The target is an Hpt domain-containing protein from an unclassified Sulfitobacter, and the binder is a nanobody of 123 residues.

Target sequence: MIDWEQISVLKEAVGPSAFEEIIVVFFLEVEEAKSKLRDSRATKTIRDTLHFVKGSALSLGFIEFSEHCLRAEKELALGESMQPVIEDLFTIYEKSKLQFLTSCGSKSRAIAQTAPKFHHS

Starting binder sequence: QVQLVETGGGLVQAGGSLRLSCAASGSTFIFDSMGWFRQAPGKEREFVATISRIGGRAYYADSVKGRFTISRDNGKNMVYLQMHSLKPEDTAIYYCAANSGGSFVIEDQADYWGQGTQVTVSS

Here is the predicted structure of the unmutated complex.
Amino acid sequence: MIDWEQISVLKEAVGPSAFEEIIVVFFLEVEEAKSKLRDSRATKTIRDTLHFVKGSALSLGFIEFSEHCLRAEKELALGESMQPVIEDLFTIYEKSKLQFLTSCGSKSRAIAQTAPKFHHS
Amino acid sequence: QVQLVETGGGLVQAGGSLRLSCAASGSTFIFDSMGWFRQAPGKEREFVATISRIGGRAYYADSVKGRFTISRDNGKNMVYLQMHSLKPEDTAIYYCAANSGGSFVIEDQADYWGQGTQVTVSS
């Protein structure tokens, strides 16, 4: 779920140029975070990564993704196995990204360049 | 208790330059993002610039691009705003803001705010 009012508030607050940059960078930062979450066994690295993307997602209006980041932080603090939690988080992120790109359409060439490629089964 | 304190405000002639600083006290962690906002008399507070700790990426309002530069001291909760080519319409109270997480700060979601510093640009 995406909070489209919050996305509109951000765009109005920072202007269309900064908004486009923020979105493109957010998707790049989450891809970097996915690598860190898959590869790291260090609790500090996992926690810091989750906290960072949670904050960006919340401010953008990616509220479902942000809530799952928060849940993942709590599971980490409890010492739970992180692999199932992290894979759920990636699924929610990809769903949210697709929702955003579909609703955004092709209005921005830079944002459209981050759209996922379709794969045939 | 976290406190943000702005310094460097003052009176400057149009076309002049000014450098604002903001330092945090009372924090046990480094903010992921910090930023500057301003409020002119009778207007709503507006975004000026924000900077991320990770990657050092900066974003600017269109009205200040090319004239203002935000920077931060890596590893510290300090942020700066270098202002050049100042115009009378830049006259405002300038506020520092910070978020513990995320790559940018916007007004409605800032975790911490400073008290502000006055910048006055005379004709």
């Amino acid at each position: 779920m995406i909070d489209w009012e919050q996305i509109s508030v951000l765009k109005e607050a920072v202007g269309p140029s900064a908004f486009e940059e923020i979105i493109v960078v957010f998707f790049l930062e989450v891809e970097e975070a996915k690598s860190k979450l898959r590869d790291s066994r260090a609790t500090k690295t996992i926690r810091d990564t989750l906290h960072f993307v949670k904050g960006s997602a919340l401010s953008l209006g990616f509220i479902e993704f942000s809530e799952h980041c928060l849940r993942a932080e709590k599971e980490l603090a409890l010492g739970e196995s992180m692999q199932p939690v992290i894979e759920d988080l990636f699924t929610i992120y990809e769903k949210s990204k697709l929702q955003f790109l579909t609703s955004c359409g092709s209005k921005s060439r830079a944002i459209a360049q981050t759209a996922p490629k379709f794969h045939h089964s | 208790q976290v406190q943000l304190v702005e310094t460097g405000g003052g009176l400057v002639q149009a076309g002049g330059s000014l450098r604002l600083s903001c330092a945090a006290s009372g924090s046990t962690f480094i903010f992921d993002s910090m930023g500057w906002f301003r409020q002119a008399p009778g207007k709503e507070r507006e975004f000026v610039a924000t900077i991320s700790r990770i990657g050092g990426r900066a974003y600017y309002a269109d009205s200040v691009k090319g004239r203002f530069t935000i920077s931060r001291d890596n590893g510290k909760n300090m942020v700066y705003l270098q202002m050049h080519s100042l115009k009378p319409e830049d006259t405002a109270i300038y506020y520092c803001a910070a978020n513990s997480g995320g790559s940018f700060v916007i007004e409605d979601q800032a975790d911490y705010w400073g008290q502000g510093t006055q910048v006055t640009v005379s004709s």

Residues are numbered sequentially along each chain as shown, so the nanobody numbers do not follow an antibody scheme. Hpt domains are small helical proteins that pass phosphate groups along bacterial signalling pathways. The site on the target is built from helices and mixes three kinds of surface. There is a greasy part, with L10, V14, I22, V25, F52, L58 and L60. There are acids, E21, E29 and E32. And there are small or polar residues, among them Q6, S17, H51, G55, S56 and S59.

The starting binder meets this surface mostly through CDR2 and CDR3. In CDR3, F104 lies against the target's L10, I22, S59 and L60, while S103 hydrogen-bonds to E29 and S56. In CDR2, I54 touches F52 and Y59 touches E21 and I22. Nobody has made or tested any of these binders: the structures are computed, and so is every statement about binding. Each variant below is compared with the parent, meaning the best design so far.

Problem: The parent is the starting binder. I wonder if you could help me understand the effect of G55R in CDR2 together with D108S in CDR3 on how well the binder recognises the target.

Solution: Recognition is predicted to improve. In the parent, G55 has no steady contact with the target; R55 forms a salt bridge with the target's E32. At 108, both the old aspartate and the new serine only graze V9. The likeliest reason for the gain is the new pairing of opposite charges, though the two mutations are made together and D108S may contribute. Both are carried forward, so the parent now has R55 and S108.

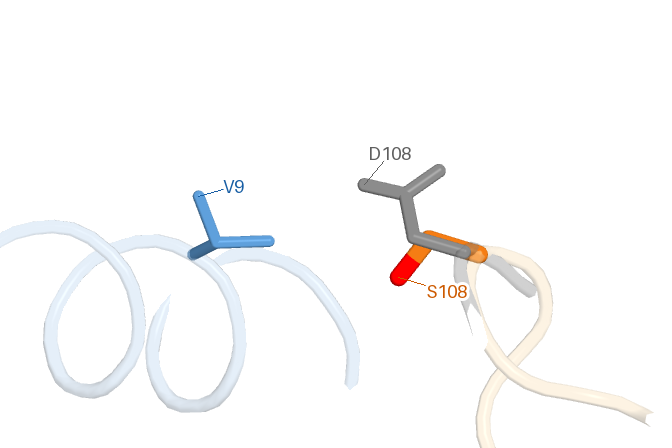
Close-up of the binder's D108S mutation near the target's V9, with the old side chain in gray, the new one in orange and the target in blue. Here and below, any dashes link polar atoms that lie close in one sampled model; the text follows the consensus of the predictions, so the two can differ.

Problem: F104 sits in CDR3. Is binding to the target preserved in the F104Y variant?

Solution: No, it's predicted to be greatly reduced. F104 touches the target's L10, I22, S59 and L60, and Y104 keeps only I22. Two hydrogen bonds elsewhere disappear as well, from the binder's K65 to S17 and from its Q109 to S59. This is a single mutation, so the loss belongs to it. Tyrosine is phenylalanine plus a hydroxyl, and that polar group probably sits poorly in so greasy a spot. The parent keeps F104.

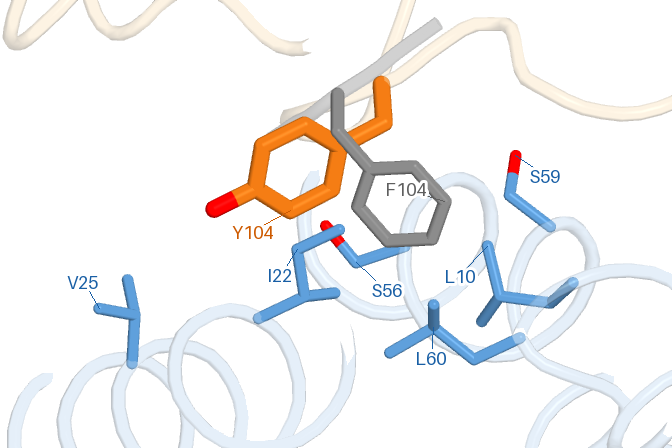
Close-up of the binder's F104Y mutation, with the target's L10, I22, V25, S56, S59 and L60.

Problem: Y59 is in CDR2 and G102 is in CDR3. Will Y59L plus G102S let the binder engage the target more strongly?

Solution: No, less strongly, by prediction. Y59 touches the target's E21, I22 and V25; L59 holds on to E21 and I22 but not V25. G102 shares a backbone-to-backbone hydrogen bond with F52, and S102 loses it, touching S56 instead. Nearby, I54 leaves F52, S100 loses its side-chain hydrogen bond to H51, and the backbone of S103 loses its bond to S56. The gains are a backbone-to-backbone bond between G101 and S56 and a contact from F104 to V25. Lost hydrogen bonds probably outweigh these, but the pair cannot be split into separate effects. The parent is unchanged.

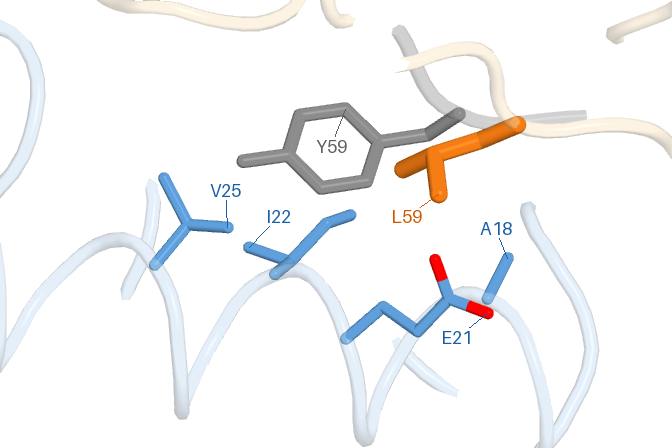
Close-up of the binder's Y59L mutation, with the target's A18, E21, I22 and V25.

Problem: What's the binding verdict on S52D combined with Y59A, both in CDR2?

Solution: Unfavorable: much weaker binding is predicted. S52 only brushes the target's E29 and F52, whereas D52 places a negative charge close to the negative E29. Y59 touches E21, I22 and V25, and the small A59 reaches only I22. The binder's S100 also loses its hydrogen bond to H51, and F104 its contact with L10. Some contacts appear in exchange: R57 forms a salt bridge with E32, R55 rests against the same residue, and the backbone of Y60 hydrogen-bonds to E21. Repulsion between like charges is a plausible part of the cost, as is the lost aromatic ring, but the variant does not separate them. Neither mutation is kept.

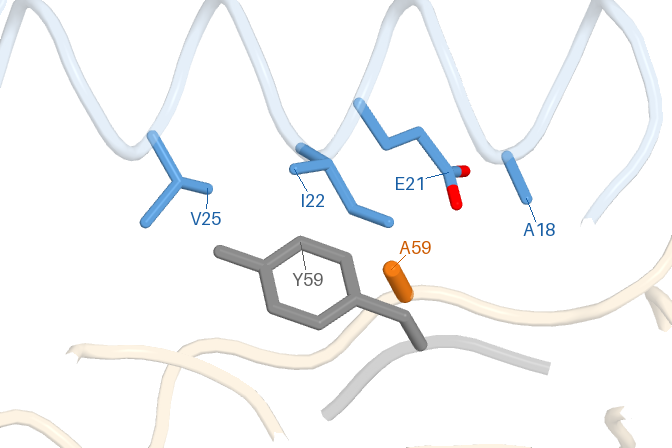
Close-up of the binder's Y59A mutation, with the target's A18, E21, I22 and V25.

Problem: Q109 lies toward the end of CDR3. What's the verdict on Q109F?

Solution: Favourable: binding is predicted to improve. Q109 hydrogen-bonds to the target's S59 and rests against it. F109 gives up that bond but spreads over Q6, L58 and S59, and the neighbouring F104 picks up a contact with S56. The gain probably comes from trading one polar link for a larger nonpolar contact that includes L58. The mutation stands alone, so the credit is its own. F109 joins the parent.

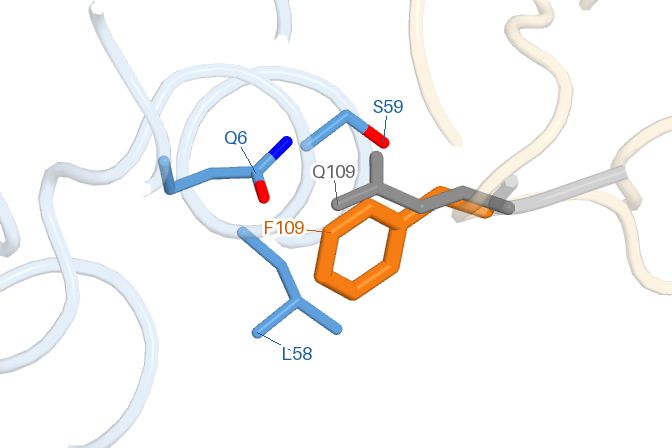
Close-up of the binder's Q109F mutation, with the target's Q6, L58 and S59.

Problem: Tag the variant carrying G101R and F109Y, both in CDR3, with one of: better, worse, tie.

Solution: Worse, and by a wide margin, according to the prediction. In the parent, G101 lies lightly near the target's H51, F52 and G55, and F109 covers Q6, L58 and S59. For the variant, the modelled placement of the binder is too uncertain to read any contacts from it. The contacts therefore cannot explain the result, nor say which mutation matters more. The parent keeps G101 and F109.

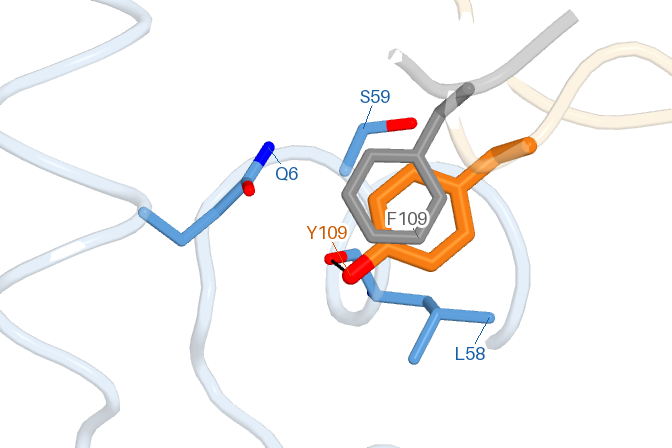
Close-up of the binder's F109Y mutation, with the target's Q6, L58 and S59.

Problem: I wonder if you could help me understand the effect of G101L with F109W, again both in CDR3, on how well the binder recognises the target.

Solution: Recognition is predicted to suffer badly. L101 does no more than skim the target's K54. W109 gains a hydrogen bond to Q6 and a contact with L10, but leaves L58 and S59. Further off, D32 loses F52, S100 loses its side-chain bond to H51, and G102 loses its backbone bond to F52, while R57 gains a salt bridge with E29. The bulkier side chains may not fit without disturbing the rest of the interface, though which one is to blame stays open. The parent does not change.

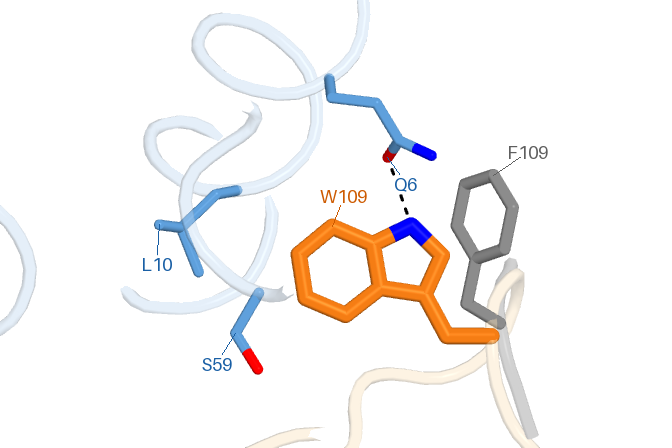
Close-up of the binder's F109W mutation, with the old binder laid onto the new pose and the target's Q6, L10 and S59 shown.

Problem: Is binding to the target preserved in the G101S variant, where the CDR3 glycine is changed alone?

Solution: Yes, essentially preserved, the prediction says. G101 only skims the target's H51, F52 and G55, while S101 makes a firmer contact with H51. Against that, the side chain of S100 lets go of its hydrogen bond to H51, and F104 loses S56. Small gains and small losses probably cancel. With no clear advantage, G101 stays in the parent.

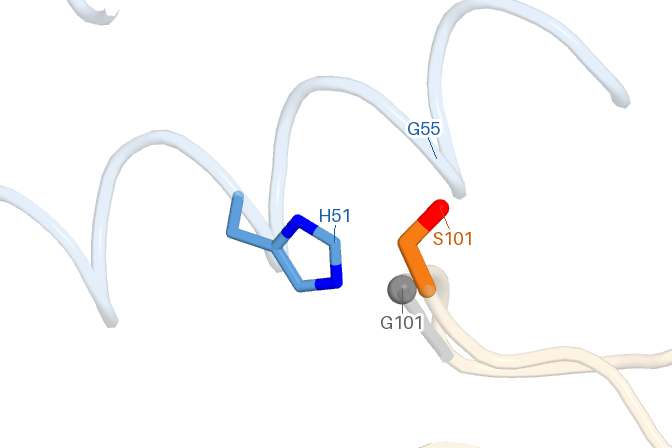
Close-up of the binder's G101S mutation, with the target's H51 and G55.

Problem: Will G101D and S103K, two CDR3 mutations made together, let the binder engage the target more strongly?

Solution: No, far less strongly, by prediction. S103 is a busy residue in the parent: it hydrogen-bonds to the target's E29 and S56, touches F52, and adds a backbone bond to S56. K103 has none of these and rests on L58 instead. D101 stays loosely near H51 and G55. The binder also loses D32's contact with F52, S100's side-chain bond to H51 and G102's backbone bond to F52, gaining only a backbone bond from F104 to S59. A long, charged lysine is probably a poor stand-in for a small serine here, but D101 may share the blame. Both mutations are dropped.

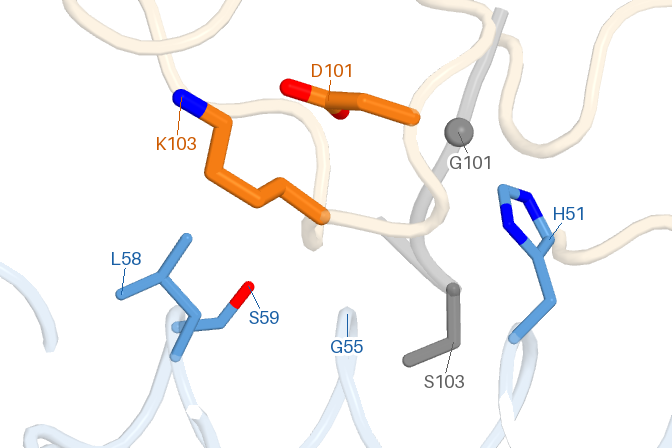
Close-up of the binder's S103K and G101D mutations, with the old binder laid onto the new pose and the target's H51, G55, L58 and S59 shown.

Problem: What's the binding verdict on R55G in CDR2 with S100K in CDR3?

Solution: Unfavorable: the predicted binding is much weaker. R55 holds a salt bridge with the target's E32, and G55 has no side chain to replace it. S100 hydrogen-bonds to H51, while K100 merely skims that residue. G102's backbone bond to F52 and F104's contact with S56 go too. Losing a charge pair and a hydrogen bond together would be expected to hurt, but this variant alone cannot weigh one against the other. The parent keeps R55 and S100.

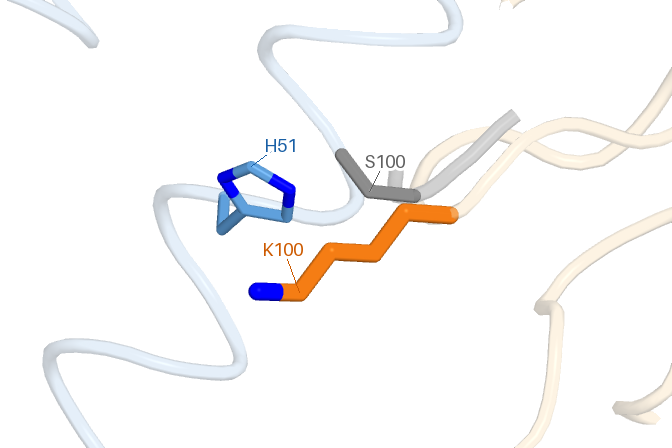
Close-up of the binder's S100K mutation, made here alongside R55G, with the target's H51.

Problem: What's the verdict on R53S in CDR2, again joined by S100K?

Solution: Unfavourable, with much weaker binding predicted. Neither R53 nor S53 has a steady contact with the target. K100 does lie against H51, but the hydrogen bond that S100 makes there is gone. Since position 53 touches nothing firmly in either form, suspicion falls on S100K, which also features in the R55G variant. No variant tests it alone, so that remains an inference. The parent is as before.

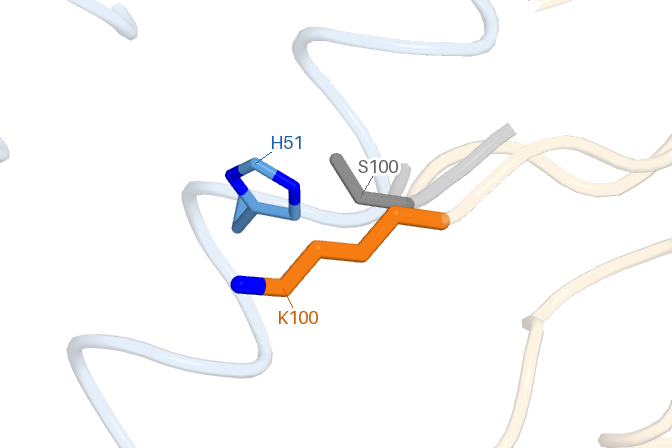
Close-up of the binder's S100K mutation, made here alongside R53S, with the target's H51.

Problem: Tag the G101A variant, a single CDR3 mutation, with one of: better, worse, tie.

Solution: Worse, by prediction. A101 gains a contact with the target's H51, and S100 loses its side-chain hydrogen bond to the same residue. That lost bond may matter, yet G101S loses it too and comes out level with the parent. The contacts do not fully explain why alanine fares less well than serine. G101 remains.

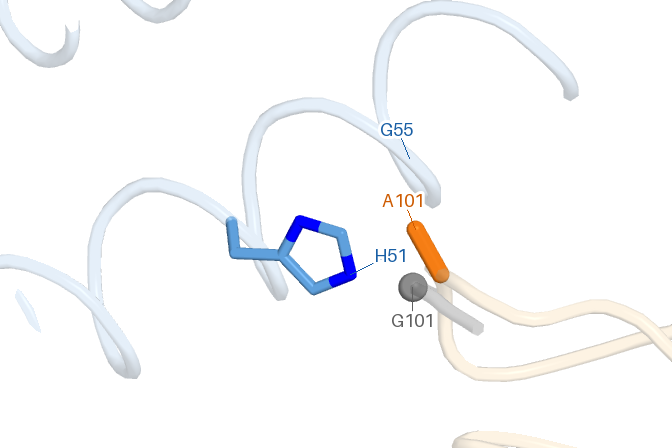
Close-up of the binder's G101A mutation, with the target's H51 and G55.

Problem: I54 sits in CDR2. I wonder if you could help me understand the effect of I54F on how well the binder recognises the target.

Solution: Recognition looks essentially the same in the prediction. I54 touches the target's F52, and so does F54. One nonpolar side chain replaces another against an aromatic partner, which probably explains why so little changes. The parent keeps I54.

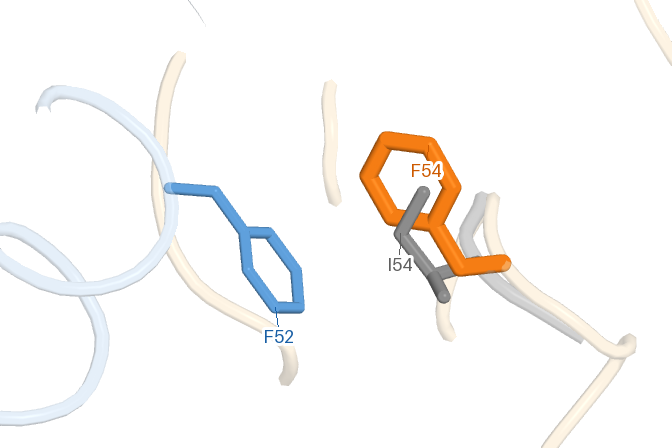
Close-up of the binder's I54F mutation, with the target's F52.

Problem: Is binding to the target preserved in the variant with N99R and G101S, both in CDR3?

Solution: Preserved and improved, according to the prediction. N99 only grazes the target's S59. R99 hydrogen-bonds to S59 and to the backbone of G55, and lies against G55 as well. S101 touches H51 and hydrogen-bonds to the backbones of H51 and G55. There are costs: S100 loses its side-chain bond to H51, G102 its backbone bond to F52, and F104 its contact with L60. The new hydrogen bonds probably more than repay them. G101S alone changes nothing overall, so N99R, or its combination with S101, seems to supply the gain. Both are carried forward, and the parent now has R99 and S101.

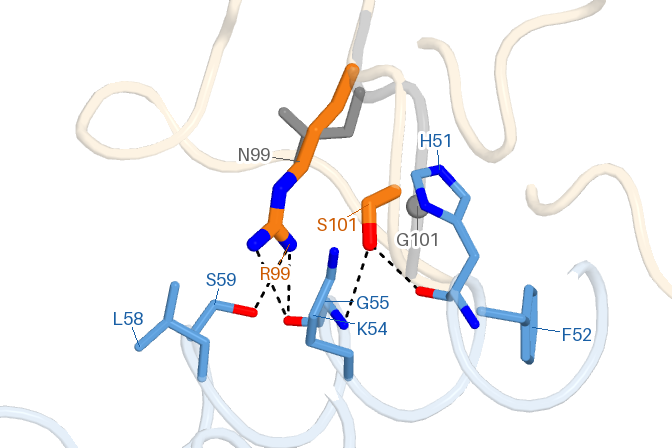
Close-up of the binder's G101S and N99R mutations, with the target's H51, F52, K54, G55, L58 and S59.

Problem: Will Y59M in CDR2 plus S103Y in CDR3 let the binder engage the target more strongly?

Solution: No, less strongly, by prediction. M59 keeps the target's E21 and I22 but drops V25. Y103 touches more than S103 does: I22, V25, F26, F52 and S56, with hydrogen bonds to the backbones of I22 and F26. Its own backbone keeps the bond to S56, but the bond to E29 is lost. Meanwhile R55 swaps its salt bridge from E32 to E29, and R57 pairs with E29 too. On paper this is a richer set of contacts, so the contacts do not account for the weaker result, and the two mutations cannot be told apart. The parent keeps Y59 and S103.

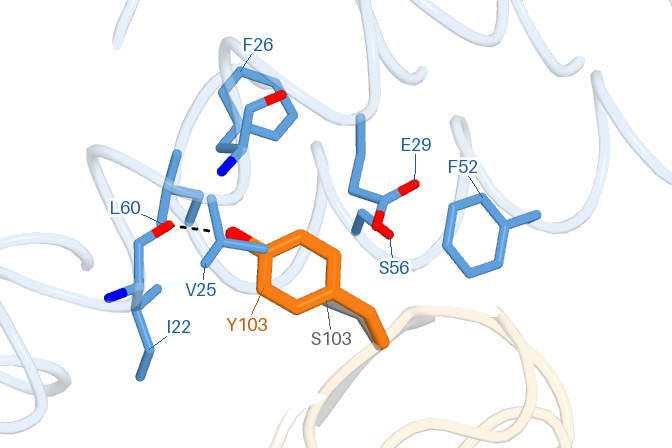
Close-up of the binder's S103Y mutation, with the target's I22, V25, F26, E29, F52, S56 and L60.

Problem: What's the binding verdict on I54V in CDR2?

Solution: Indifferent: no real change is predicted. V54 touches the target's F52 just as I54 does, and R57 gains a salt bridge with E29 that brings no visible benefit. Valine is a slightly smaller nonpolar side chain, and it probably serves F52 about as well. I54 stays.

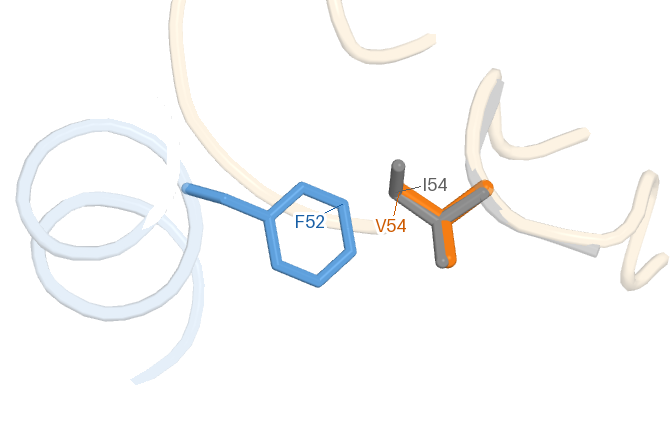
Close-up of the binder's I54V mutation, with the target's F52.

Problem: S108 is in CDR3. What's the verdict on S108N?

Solution: Neutral. Binding's unchanged, as far as the prediction can tell. S108 only brushes the target's V9, while N108 hydrogen-bonds to Q6. One extra polar link is probably worth little at this position. The parent keeps S108.

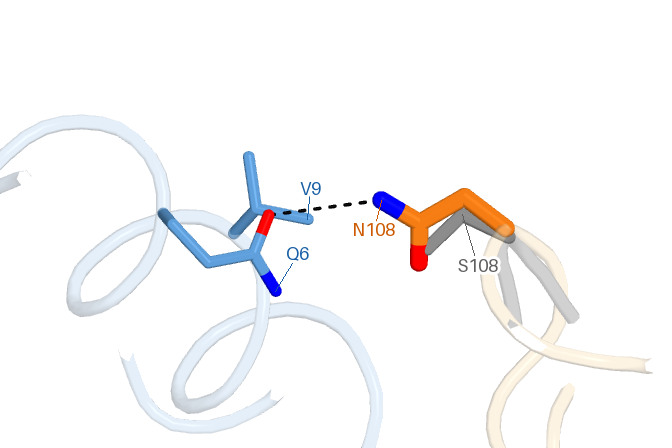
Close-up of the binder's S108N mutation, with the target's Q6 and V9.

The best design overall is therefore the parent that carries G55R, D108S, Q109F, N99R and G101S, and it is predicted to bind far better than the starting binder.

Final binder sequence: QVQLVETGGGLVQAGGSLRLSCAASGSTFIFDSMGWFRQAPGKEREFVATISRIRGRAYYADSVKGRFTISRDNGKNMVYLQMHSLKPEDTAIYYCAARSSGSFVIESFADYWGQGTQVTVSS

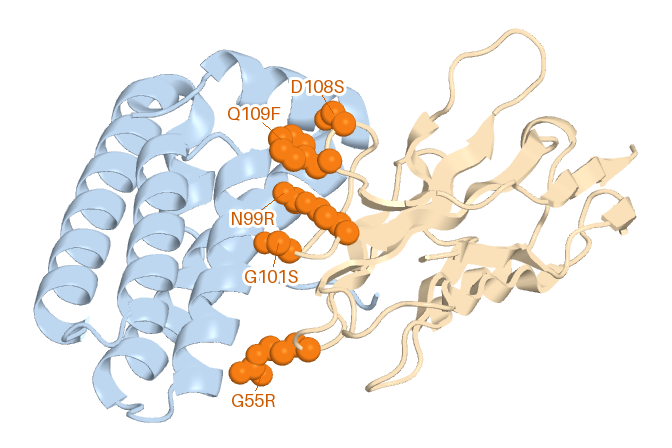
The whole final complex, with the target in pale blue, the binder in pale orange and the side chains that differ from the start as orange spheres.

What does this target want from a binder? The predictions favor a nonpolar centre with polar and charged contacts around it. At 104, phenylalanine suits the surface formed by L10, I22 and S59, and adding just a hydroxyl is costly. At 109, phenylalanine beats glutamine by covering Q6, L58 and S59; tyrosine and tryptophan both appear in much weaker variants, though always beside a change at 101. At 54, isoleucine, valine and phenylalanine do equally well against F52, so a nonpolar side chain seems to be enough. At 59, tyrosine is the safest choice, since leucine, alanine and methionine all occur in weaker variants, each with a second mutation.

The acids on the target favor positive charge in the right place. Arginine at 55 can pair with E32, and an aspartate at 52, close to E29, looks unwise. Arginine at 99 appears to help by hydrogen-bonding to S59 and the backbone of G55. Positive charge is no cure-all, however: lysine at 100 or 103 appears only in much weaker variants.

Small residues suit the stretch of CDR3 that meets H51, F52 and S56. Serine is favored at 100 and 103, and glycine at 102, where the one serine variant is weaker but also changes Y59. At 101, glycine and serine are level when swapped alone, serine works well beside R99, alanine is weaker, and arginine, leucine and aspartate appear only in poor pairs. Position 108 is forgiving, with serine and asparagine equivalent. The predictions also warn against counting contacts, because a variant can gain several and still be expected to bind less well.